An isoleucine lay partway along a helix of the target, an anti-anti-sigma factor from Catenuloplanes, and that helix and a neighbouring β-strand made up most of the site considered here. The binder was a nanobody of 114 residues. All structures and outcomes below were computed, and none came from an assay.

Target sequence: MKSEDGEGTIRLSISGDVDNDVAPALTDIIANAADQPGTGPIVVDLDRVSALTAAGIRALLEGRAAAERCDRPYRIVNVHDETAGHALRVSGLADIAEPVTVVHQRR

Starting nanobody: QVQLVESGGGLVQVGGSLRLSCVVSGSFSSDSILGWYRQAPGKRREMVADIASDILIIYAGSVKGRFTISRDNAKKTSYLQMNNVKPEDTGVYYCRLVLSGVYWGQGTQVTVSS

This is the structural model for those sequences.
Amino acid sequence: MKSEDGEGTIRLSISGDVDNDVAPALTDIIANAADQPGTGPIVVDLDRVSALTAAGIRALLEGRAAAERCDRPYRIVNVHDETAGHALRVSGLADIAEPVTVVHQRR
Amino acid sequence: QVQLVESGGGLVQVGGSLRLSCVVSGSFSSDSILGWYRQAPGKRREMVADIASDILIIYAGSVKGRFTISRDNAKKTSYLQMNNVKPEDTGVYYCRLVLSGVYWGQGTQVTVSS
């Protein structure tokens, strides 16, 4: 969500299944965000993601590459293990993937 | 040929609301990316929001839950609902479409007065 975002941060909210139907648009929207003026992070918020397929993983990898070409930090946040966490670990994105923060567990 | 026409700009009081609309004529797809960008005098143009679908939405941090982008594919229209506007929201707001290429509207002026 947007509560912790600074002025230079660009946050992408995704919900539902991130699959072949969505992946090309996801790649494009991240790449376009990375091209924007400023150096704040690109934050991909997976809190509402129901499923993350191989195509979705590819799109996130391409998004990271785009952010890196523009010298922008790239974070994947609010990762739920049951929907996206495993896929991210086996795909080499674990180092930039942050698990969901449960407020009552993480004061 | 693709054309984008913005409407809804104008003068709004601090804390007020304004709704911008952008109608696309010509080629359009539900897979397209629609967005709103703004440029204040003396500043570079910045992204305000992009929407690829009802599940792929991106916002600049500066609009902190005050702005909502939406789209109506049947009407080929993008909307930007601006709530609780601030002086720093003043600028020219441009509609943007990414399809086979990148297309821009002519811009609509939003002026936030105290």

Numbering runs sequentially along each chain, without an antibody scheme. Substituted residues always belong to the binder, and the residues they touch to the target. Each variant was built on, and compared with, the best design so far, called the template.

The starting nanobody could not be placed reliably on the target, so its CDR2 residue Ile57 had no defined partners. The first variant changed Ile57 to Tyr. With this substitution, the binder was predicted to hold the target far more firmly, and it became the template. Tyr57 rested against the target's Ser13 and shared a backbone hydrogen bond with it, as paired β-strands do. Isoleucine has the same backbone groups, so the aromatic ring presumably helped to settle the pairing.

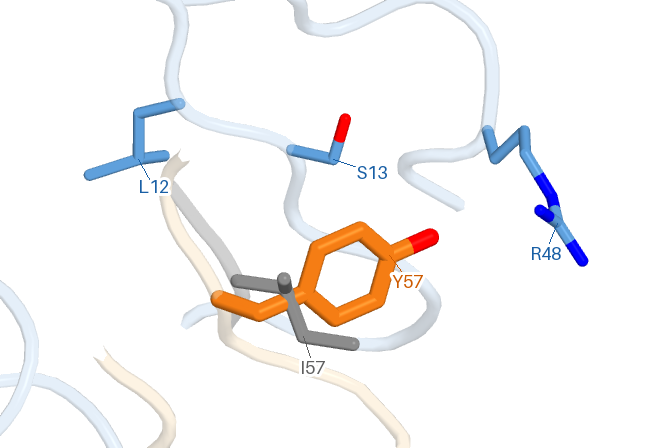
Ile57 to Tyr near the target's Leu12, Ser13 and Arg48, with the old side chain gray, the new one orange and target residues blue. Dashes in these pictures mark polar contacts in a single prediction; the text follows the consensus of the predictions, so the two can differ.

The next variant changed Tyr57 to Gly, Ile58 to Val and Tyr59 to Gln. Tyr57 and Tyr59 had paired with the backbone of Ser13 and Arg11, while Ile58 lay against Ile10, Arg11, Leu12 and Ile29. The modelled complex bound far less tightly than the template. No reliable placement remained. Flexible glycine makes a poor strand residue and was a plausible cause, though it was not tested alone.

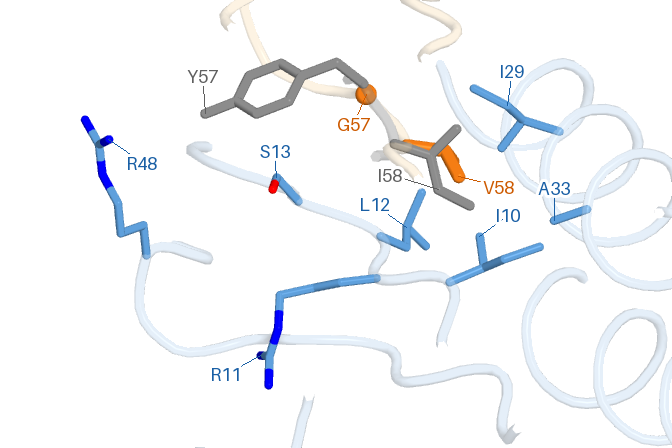
Ile58 to Val and Tyr57 to Gly, with the target's Ile10 to Ser13 and Ile29.

Ile33 to Pro in CDR1 came with Asp50 to Tyr and Tyr57 to Phe in CDR2. Ile33 had touched the target's Ile29, Asp50 had hydrogen-bonded to Asn32, and Tyr57 had paired with Ser13. The combination made predicted binding weaker. The binder sat differently, with Pro33 grazing Asp21 and Ala25, Tyr50 against Ala25 and Ile29, and Phe57 paired with Ser15. Losing the bond to Asn32 and changing the strand alignment may both have cost something.

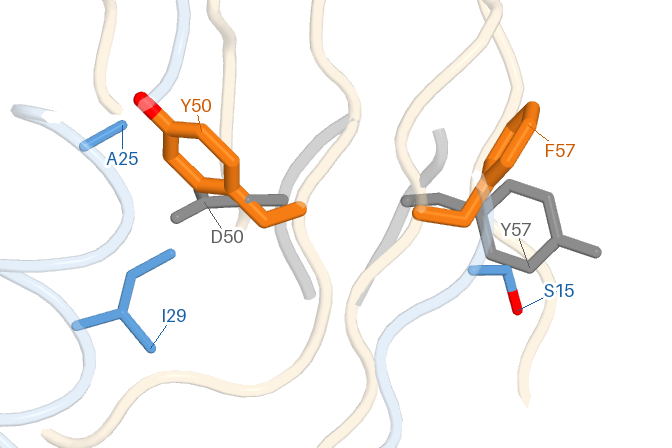
Tyr57 to Phe and Asp50 to Tyr, with the target's Ser15, Ala25 and Ile29.

Another variant combined Ser53 to Leu, Tyr57 to Trp and Ile58 to Val. Ser53 had no lasting partner, Tyr57 lay on Ser13, and Ile58 reached Ile10 to Leu12 and Ile29. Adding these substitutions was expected to make binding much tighter, and all were carried forward. Leu53 now covered Val22 and Ala25 on the target's helix, Trp57 kept its backbone bond and extended to Ser15, and Val58 retained Leu12 and Ile29. Nearby, the binder's Leu56 exchanged Leu12 for Val22, Ile33 gained Asp28, and Asp50 gained Ile29. Burying more of the helix's nonpolar face probably helped, but no single substitution could be credited.

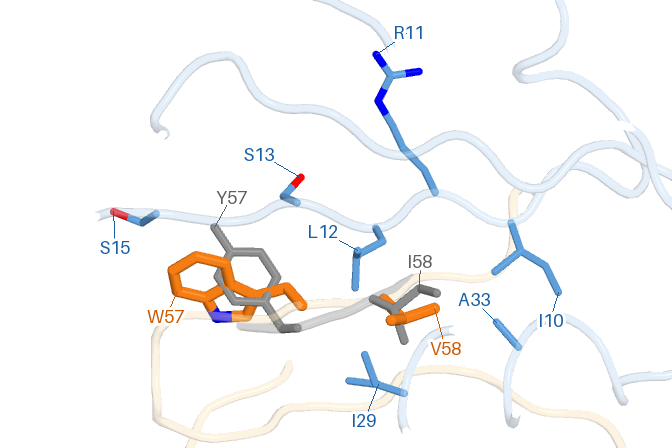
Ile58 to Val and Tyr57 to Trp, with the target's Leu12, Ser13, Ser15 and Ile29.

Ser29 to Leu and Ser32 to Asp, in the binder's CDR1, were joined by Trp57 to Tyr. Neither serine had a steady partner, and Trp57 had touched Ser13 and Ser15. With these changes, the binder was predicted to hold the target more firmly, making this the new template. The binder's Leu29 and Asp32 made no steady contact either, and Tyr57 kept only the backbone bond to Ser13. The contacts did not explain the gain.

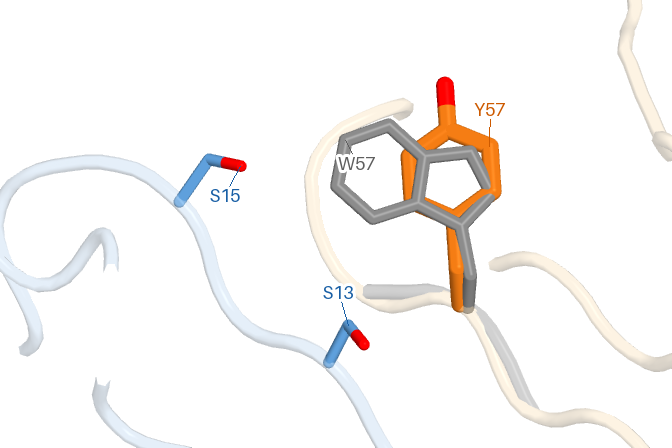
Trp57 to Tyr, with the target's Ser13 and Ser15.

Ile51 to Met and Val58 to Glu were tried with Val98 to Gln in CDR3. Val58 had nestled against Leu12 and Ile29, while Ile51 only brushed Ile29 and Val98 only brushed Asn32. The complex was computed to bind far less tightly than the template. It had no dependable structure. The likeliest cause was Glu58, since a carboxylate gives up favourable contact with water when buried among hydrocarbon side chains.

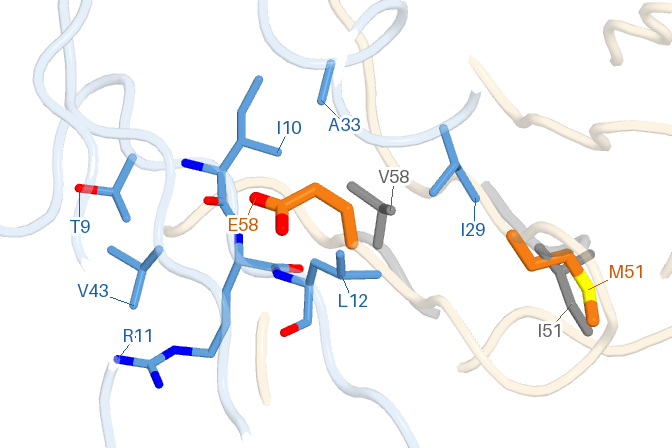
Val58 to Glu and Ile51 to Met, with the target's Ile10, Leu12, Ile29 and Ala33.

The next substitutions were Ile55 to Val, Leu56 to Asn and Tyr59 to Phe. Ile55 had paired with Ser15 and touched Val22, and Tyr59 had paired with Arg11. Leu56 had filled a hydrophobic pocket between strand and helix, lined by Ile14, Val22, Ala25, Leu26 and Ile29. The changes made predicted binding much weaker. The binder lost its defined position, most plausibly because the pocket offered little to satisfy the amide of Asn56.

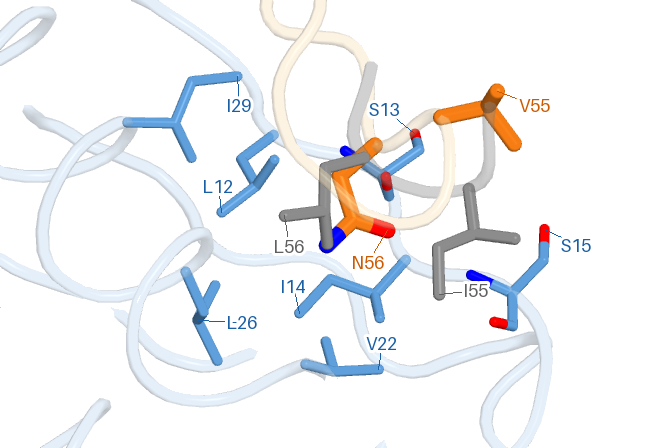
Leu56 to Asn and Ile55 to Val, with the target's Ile14, Ser15, Val22, Leu26 and Ile29.

Ile33 to Phe was combined with Leu56 to Asp and Tyr59 to Phe. Ile33 had leaned on the target's Asp28, Ile29 and Asn32, Leu56 had occupied the pocket, and Tyr59 had paired with Arg11. These substitutions were expected to weaken binding greatly. No trustworthy complex emerged. Aspartate resembles leucine in outline, but its charge probably could not be accommodated there, and the phenylalanines may have contributed.

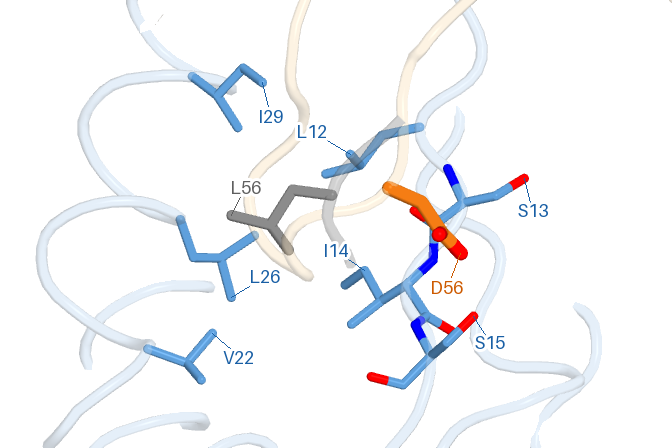
Leu56 to Asp, with the target's Ile14, Val22, Leu26 and Ile29.

Then came Ile51 to Val, Tyr59 to Thr and Val98 to Ile. Ile51 and Val98 had skimmed Ile29 and Asn32 respectively, and Tyr59 had bonded to Arg11 through its backbone. With these substitutions, the modelled binder held the target about as firmly, and the template stayed. The same contacts persisted. Conservative changes at the rim apparently mattered little, and threonine could supply the backbone bond as well as tyrosine.

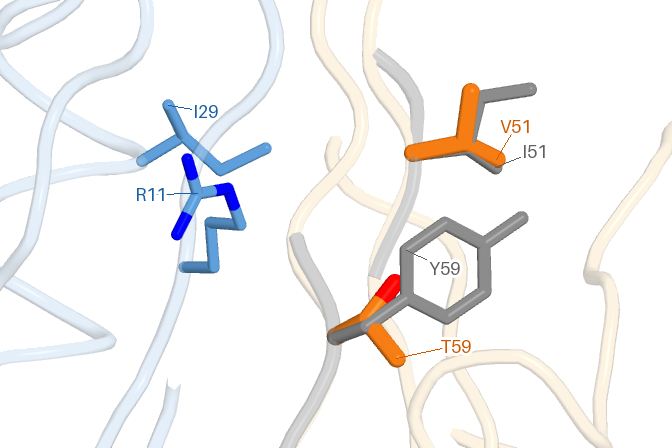
Tyr59 to Thr and Ile51 to Val, with the target's Arg11 and Ile29.

Another variant carried Ile33 to Leu, Leu53 to Gly and Leu56 to Phe. Ile33 had touched Asp28, Ile29 and Asn32, Leu53 had covered Val22 and Ala25, and Leu56 had filled the pocket. The predicted complex bound far less tightly than the template. Phe56 kept the pocket contacts and added Leu12, but Leu33 retained only Ile29 and Gly53 had no steady partner. Lost coverage of the helix could explain this, as could crowding by the larger ring.

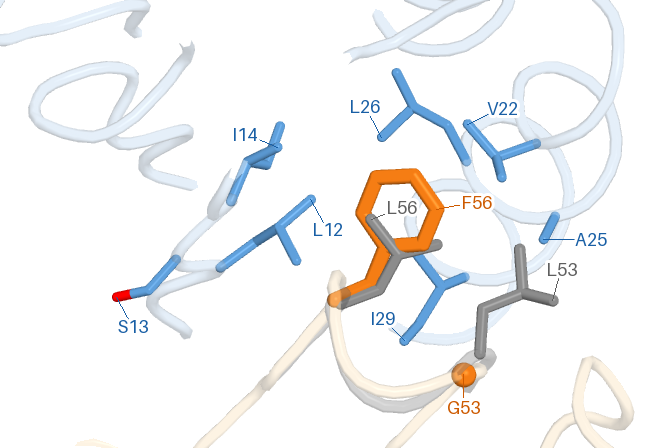
Leu56 to Phe and Leu53 to Gly, with the target's Leu12, Ile14, Val22, Ala25, Leu26 and Ile29.

Leu53 to Ile and Tyr57 to Phe were tested with Arg96 to Lys in CDR3. Leu53 had lain on Val22 and Ala25, Tyr57 had paired with Ser13, and Arg96 had hydrogen-bonded to Asn32. Together they made computed binding much weaker. Ile53 touched only Val22, Lys96 merely grazed Asn32, and Phe57 paired with Ser15. The binder had slid along the strand, separating its framework Tyr37 from the target's Gln36 and its Ile33 from Asp28. This alignment seemed to fit the helix less well.

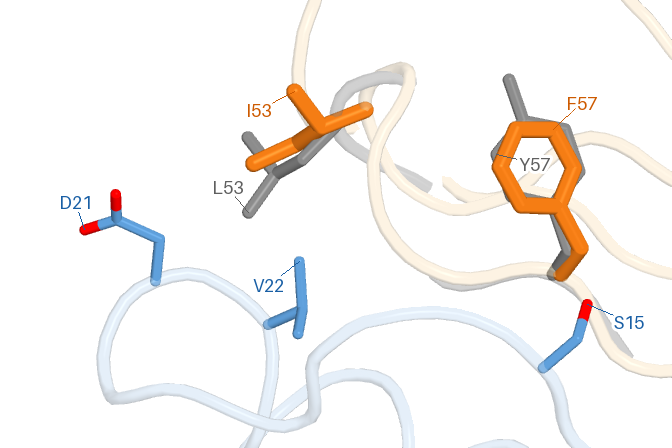
Leu53 to Ile and Tyr57 to Phe, with the target's Ser15, Asp21 and Val22.

Asp31 to Gly in CDR1 accompanied Leu56 to Pro and Tyr57 to Phe. Asp31 had lightly touched Ala25, Leu56 had sat in the pocket, and Tyr57 had paired with Ser13. Adding these changes was expected to make binding far weaker. The binder could no longer be placed with confidence. Proline restricts the backbone and has little reach, so it may have both bent the strand and left the pocket unfilled.

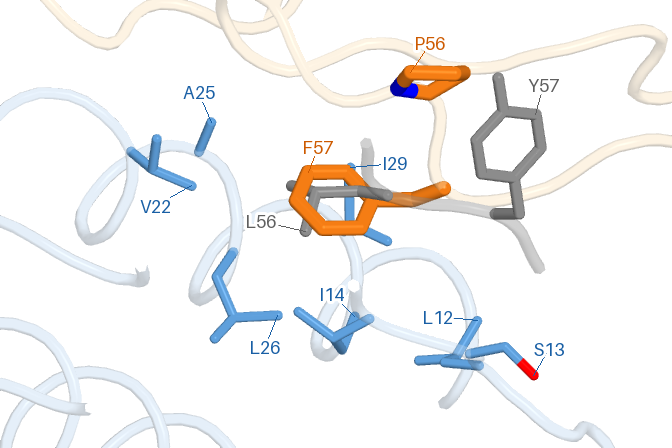
Leu56 to Pro and Tyr57 to Phe, with the target's Ser13, Ile14, Val22, Leu26 and Ile29.

Leu56 to Arg was made alone, replacing the side chain enclosed by Ile14, Val22, Ala25, Leu26 and Ile29. With Arg56, the binder was predicted to hold the target far less firmly. No settled complex remained, and this time the effect belonged to one position. A long, charged side chain apparently could not serve in this nonpolar pocket, which supported the reading of the Asn56 and Asp56 variants.

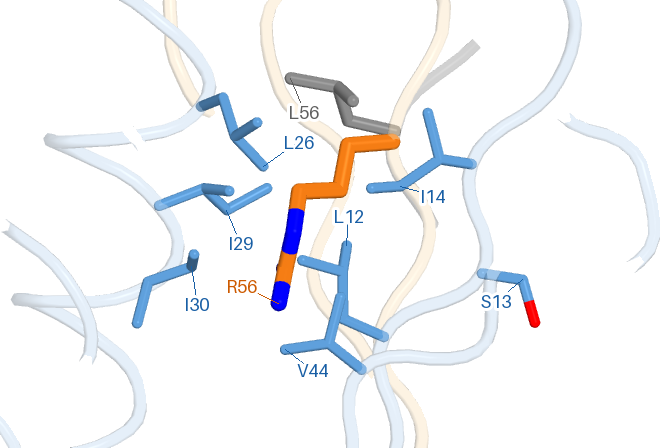
Leu56 to Arg, with the target's Leu12, Ile14, Leu26, Ile29 and Ile30.

Tyr57 to Glu was also made alone, where tyrosine had shared a backbone bond with Ser13. The modelled complex bound far less tightly than the template. Glu57 paired with Ser15, and the binder's Tyr37 and Ile33 again lost Gln36 and Asp28. The side chain at 57 therefore seemed to influence strand alignment. Aromaticity alone was an incomplete explanation, because both variants with Phe57 that could be placed had also moved.

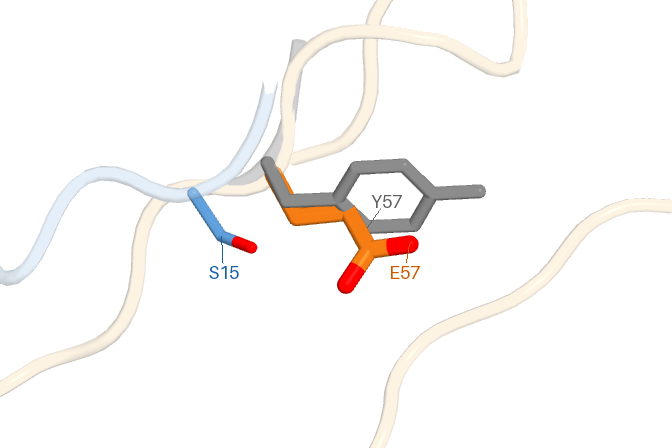
Tyr57 to Glu, with the target's Ser15.

Leu53 to Ala, Ile55 to Thr and Tyr59 to Trp followed. Leu53 had covered Val22 and Ala25, Ile55 had touched Val22 and paired with Ser15, and Tyr59 had paired with Arg11. The combination made predicted binding much weaker. Ala53 and Thr55 kept only glancing contacts, while Trp59 paired with Ser13 and Tyr57 with Ser15. Tyr57 thus did not guarantee the alignment, perhaps because smaller side chains around the target's Val22 no longer secured it.

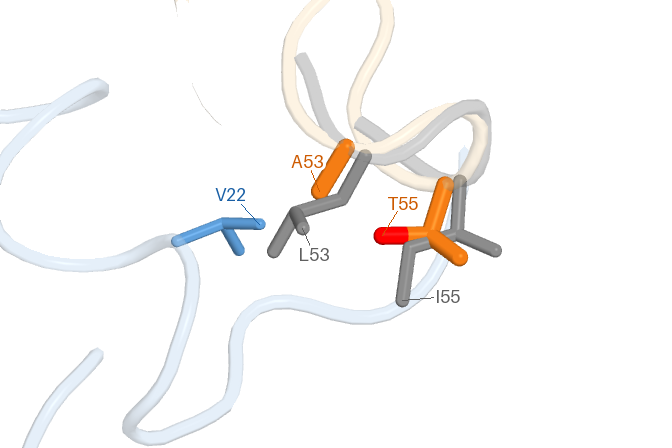
Ile55 to Thr and Leu53 to Ala, with the target's Val22.

Asp31 to Asn was grouped with Tyr57 to Thr and Val58 to Thr. Asp31 had brushed Ala25, Tyr57 had paired with Ser13, and Val58 had touched Leu12 and Ile29. These substitutions were expected to loosen binding greatly. The binder's position became uncertain. Threonine suits strands, so the likelier problems were a hydroxyl on a nonpolar patch at 58 and the loss of the ring at 57.

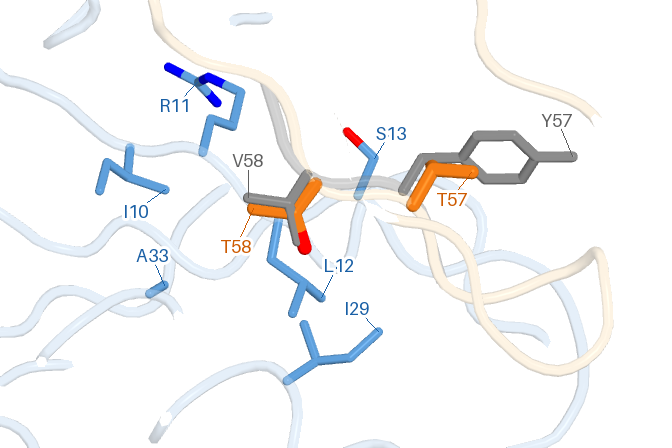
Val58 to Thr and Tyr57 to Thr, with the target's Leu12, Ser13 and Ile29.

Tyr59 to Glu changed only the residue paired with the backbone of Arg11. With Glu59, the binder was computed to hold the target about as firmly, and the template was kept. The backbone bond survived, and no salt bridge to Arg11 appeared. As with Thr59, the position seemed to contribute mainly through its backbone.

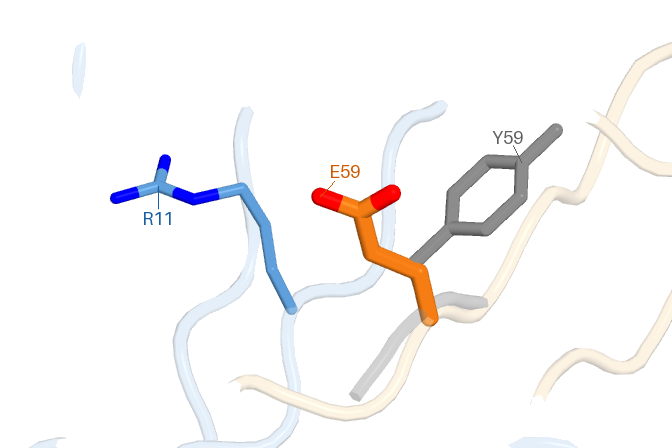
Tyr59 to Glu, with the target's Arg11.

Asp31 to Ile came with Ile51 to Val and Val58 to Gln. Asp31 and Ile51 had lightly touched Ala25 and Ile29 respectively, and Val58 had lain against Leu12 and Ile29. The predicted complex bound far less tightly than the template. It lacked a reliable structure. Val51 had been tolerated earlier, which pointed to polar Gln58, although the loss of Asp31 could not be excluded.

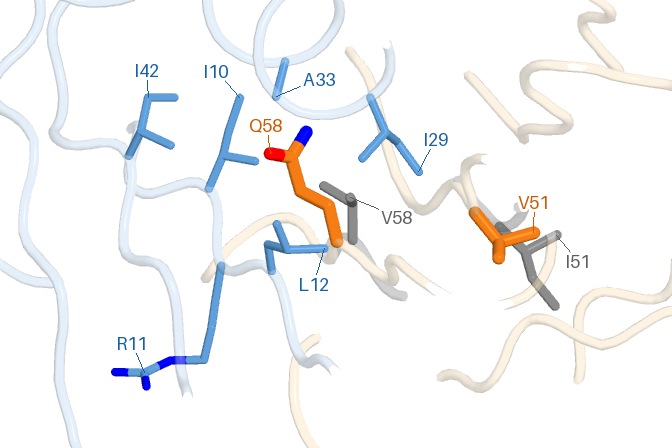
Val58 to Gln and Ile51 to Val, with the target's Ile10, Leu12, Ile29 and Ala33.

Asp50 to Glu was combined with Leu56 to Lys and Tyr57 to Trp. Asp50 had touched Ile29 and hydrogen-bonded to Asn32, Leu56 had filled the pocket, and Tyr57 had paired with Ser13. The changes made modelled binding far weaker. No convincing placement was found. Trp57 had served in an earlier template, so a charge in the pocket was the leading suspect, with the longer Glu50 a possible contributor.

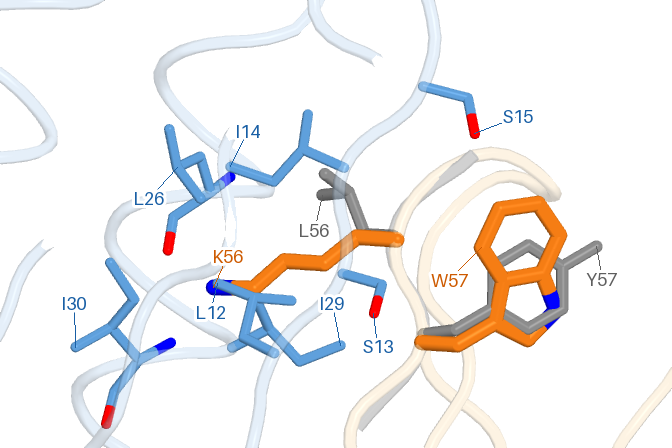
Leu56 to Lys and Tyr57 to Trp, with the target's Ser13, Ile14, Leu26 and Ile29.

The best design overall was the template from the fifth variant, carrying Ser29 to Leu, Ser32 to Asp, Ser53 to Leu, Ile57 to Tyr and Ile58 to Val. It had a confidently modelled interface and was predicted to bind far more tightly than the starting nanobody.

Final sequence: QVQLVESGGGLVQVGGSLRLSCVVSGSFLSDDILGWYRQAPGKRREMVADIALDILYVYAGSVKGRFTISRDNAKKTSYLQMNNVKPEDTGVYYCRLVLSGVYWGQGTQVTVSS

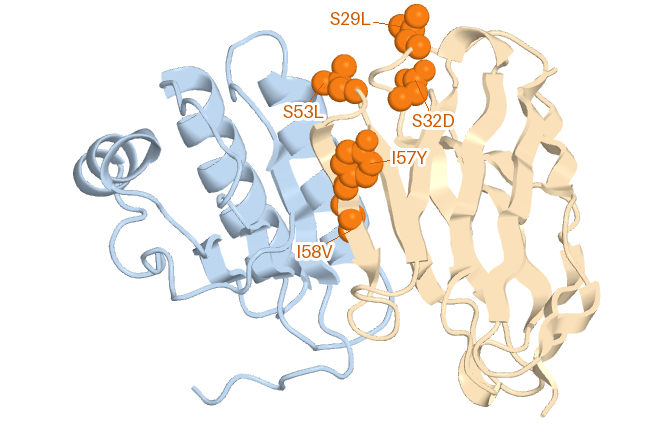
The whole final complex, with the target pale blue, the binder pale orange and side chains that differ from the start as orange spheres.

The predictions favored a binder that extended the target's β-sheet, with binder residues 55, 57, 59 and 61 bonded to the backbone of Ser15, Ser13, Arg11 and Thr9. Tyrosine or tryptophan suited position 57, while 59 accepted tyrosine, threonine or glutamate. Between strand and helix, they favored aliphatic side chains: leucine at 56 in the pocket, valine or isoleucine at 58, and Leu53, Ile55 and Ile33 against the helix. At the helix's far end, the binder's Tyr37, Asp50 and Arg96 hydrogen-bonded to the target's Asn32, Tyr37 also bonded to Gln36, and framework Met47 and Arg44 added packing, though none was tested alone.

The predictions disfavored polar or charged residues at 56 and 58, glycine or proline within the pairing strand, smaller side chains at 53 and 55, and changes that slid the strand out of alignment. Among these, only Arg56 and Glu57 were isolated as harmful, and the rest were inferred from combined substitutions.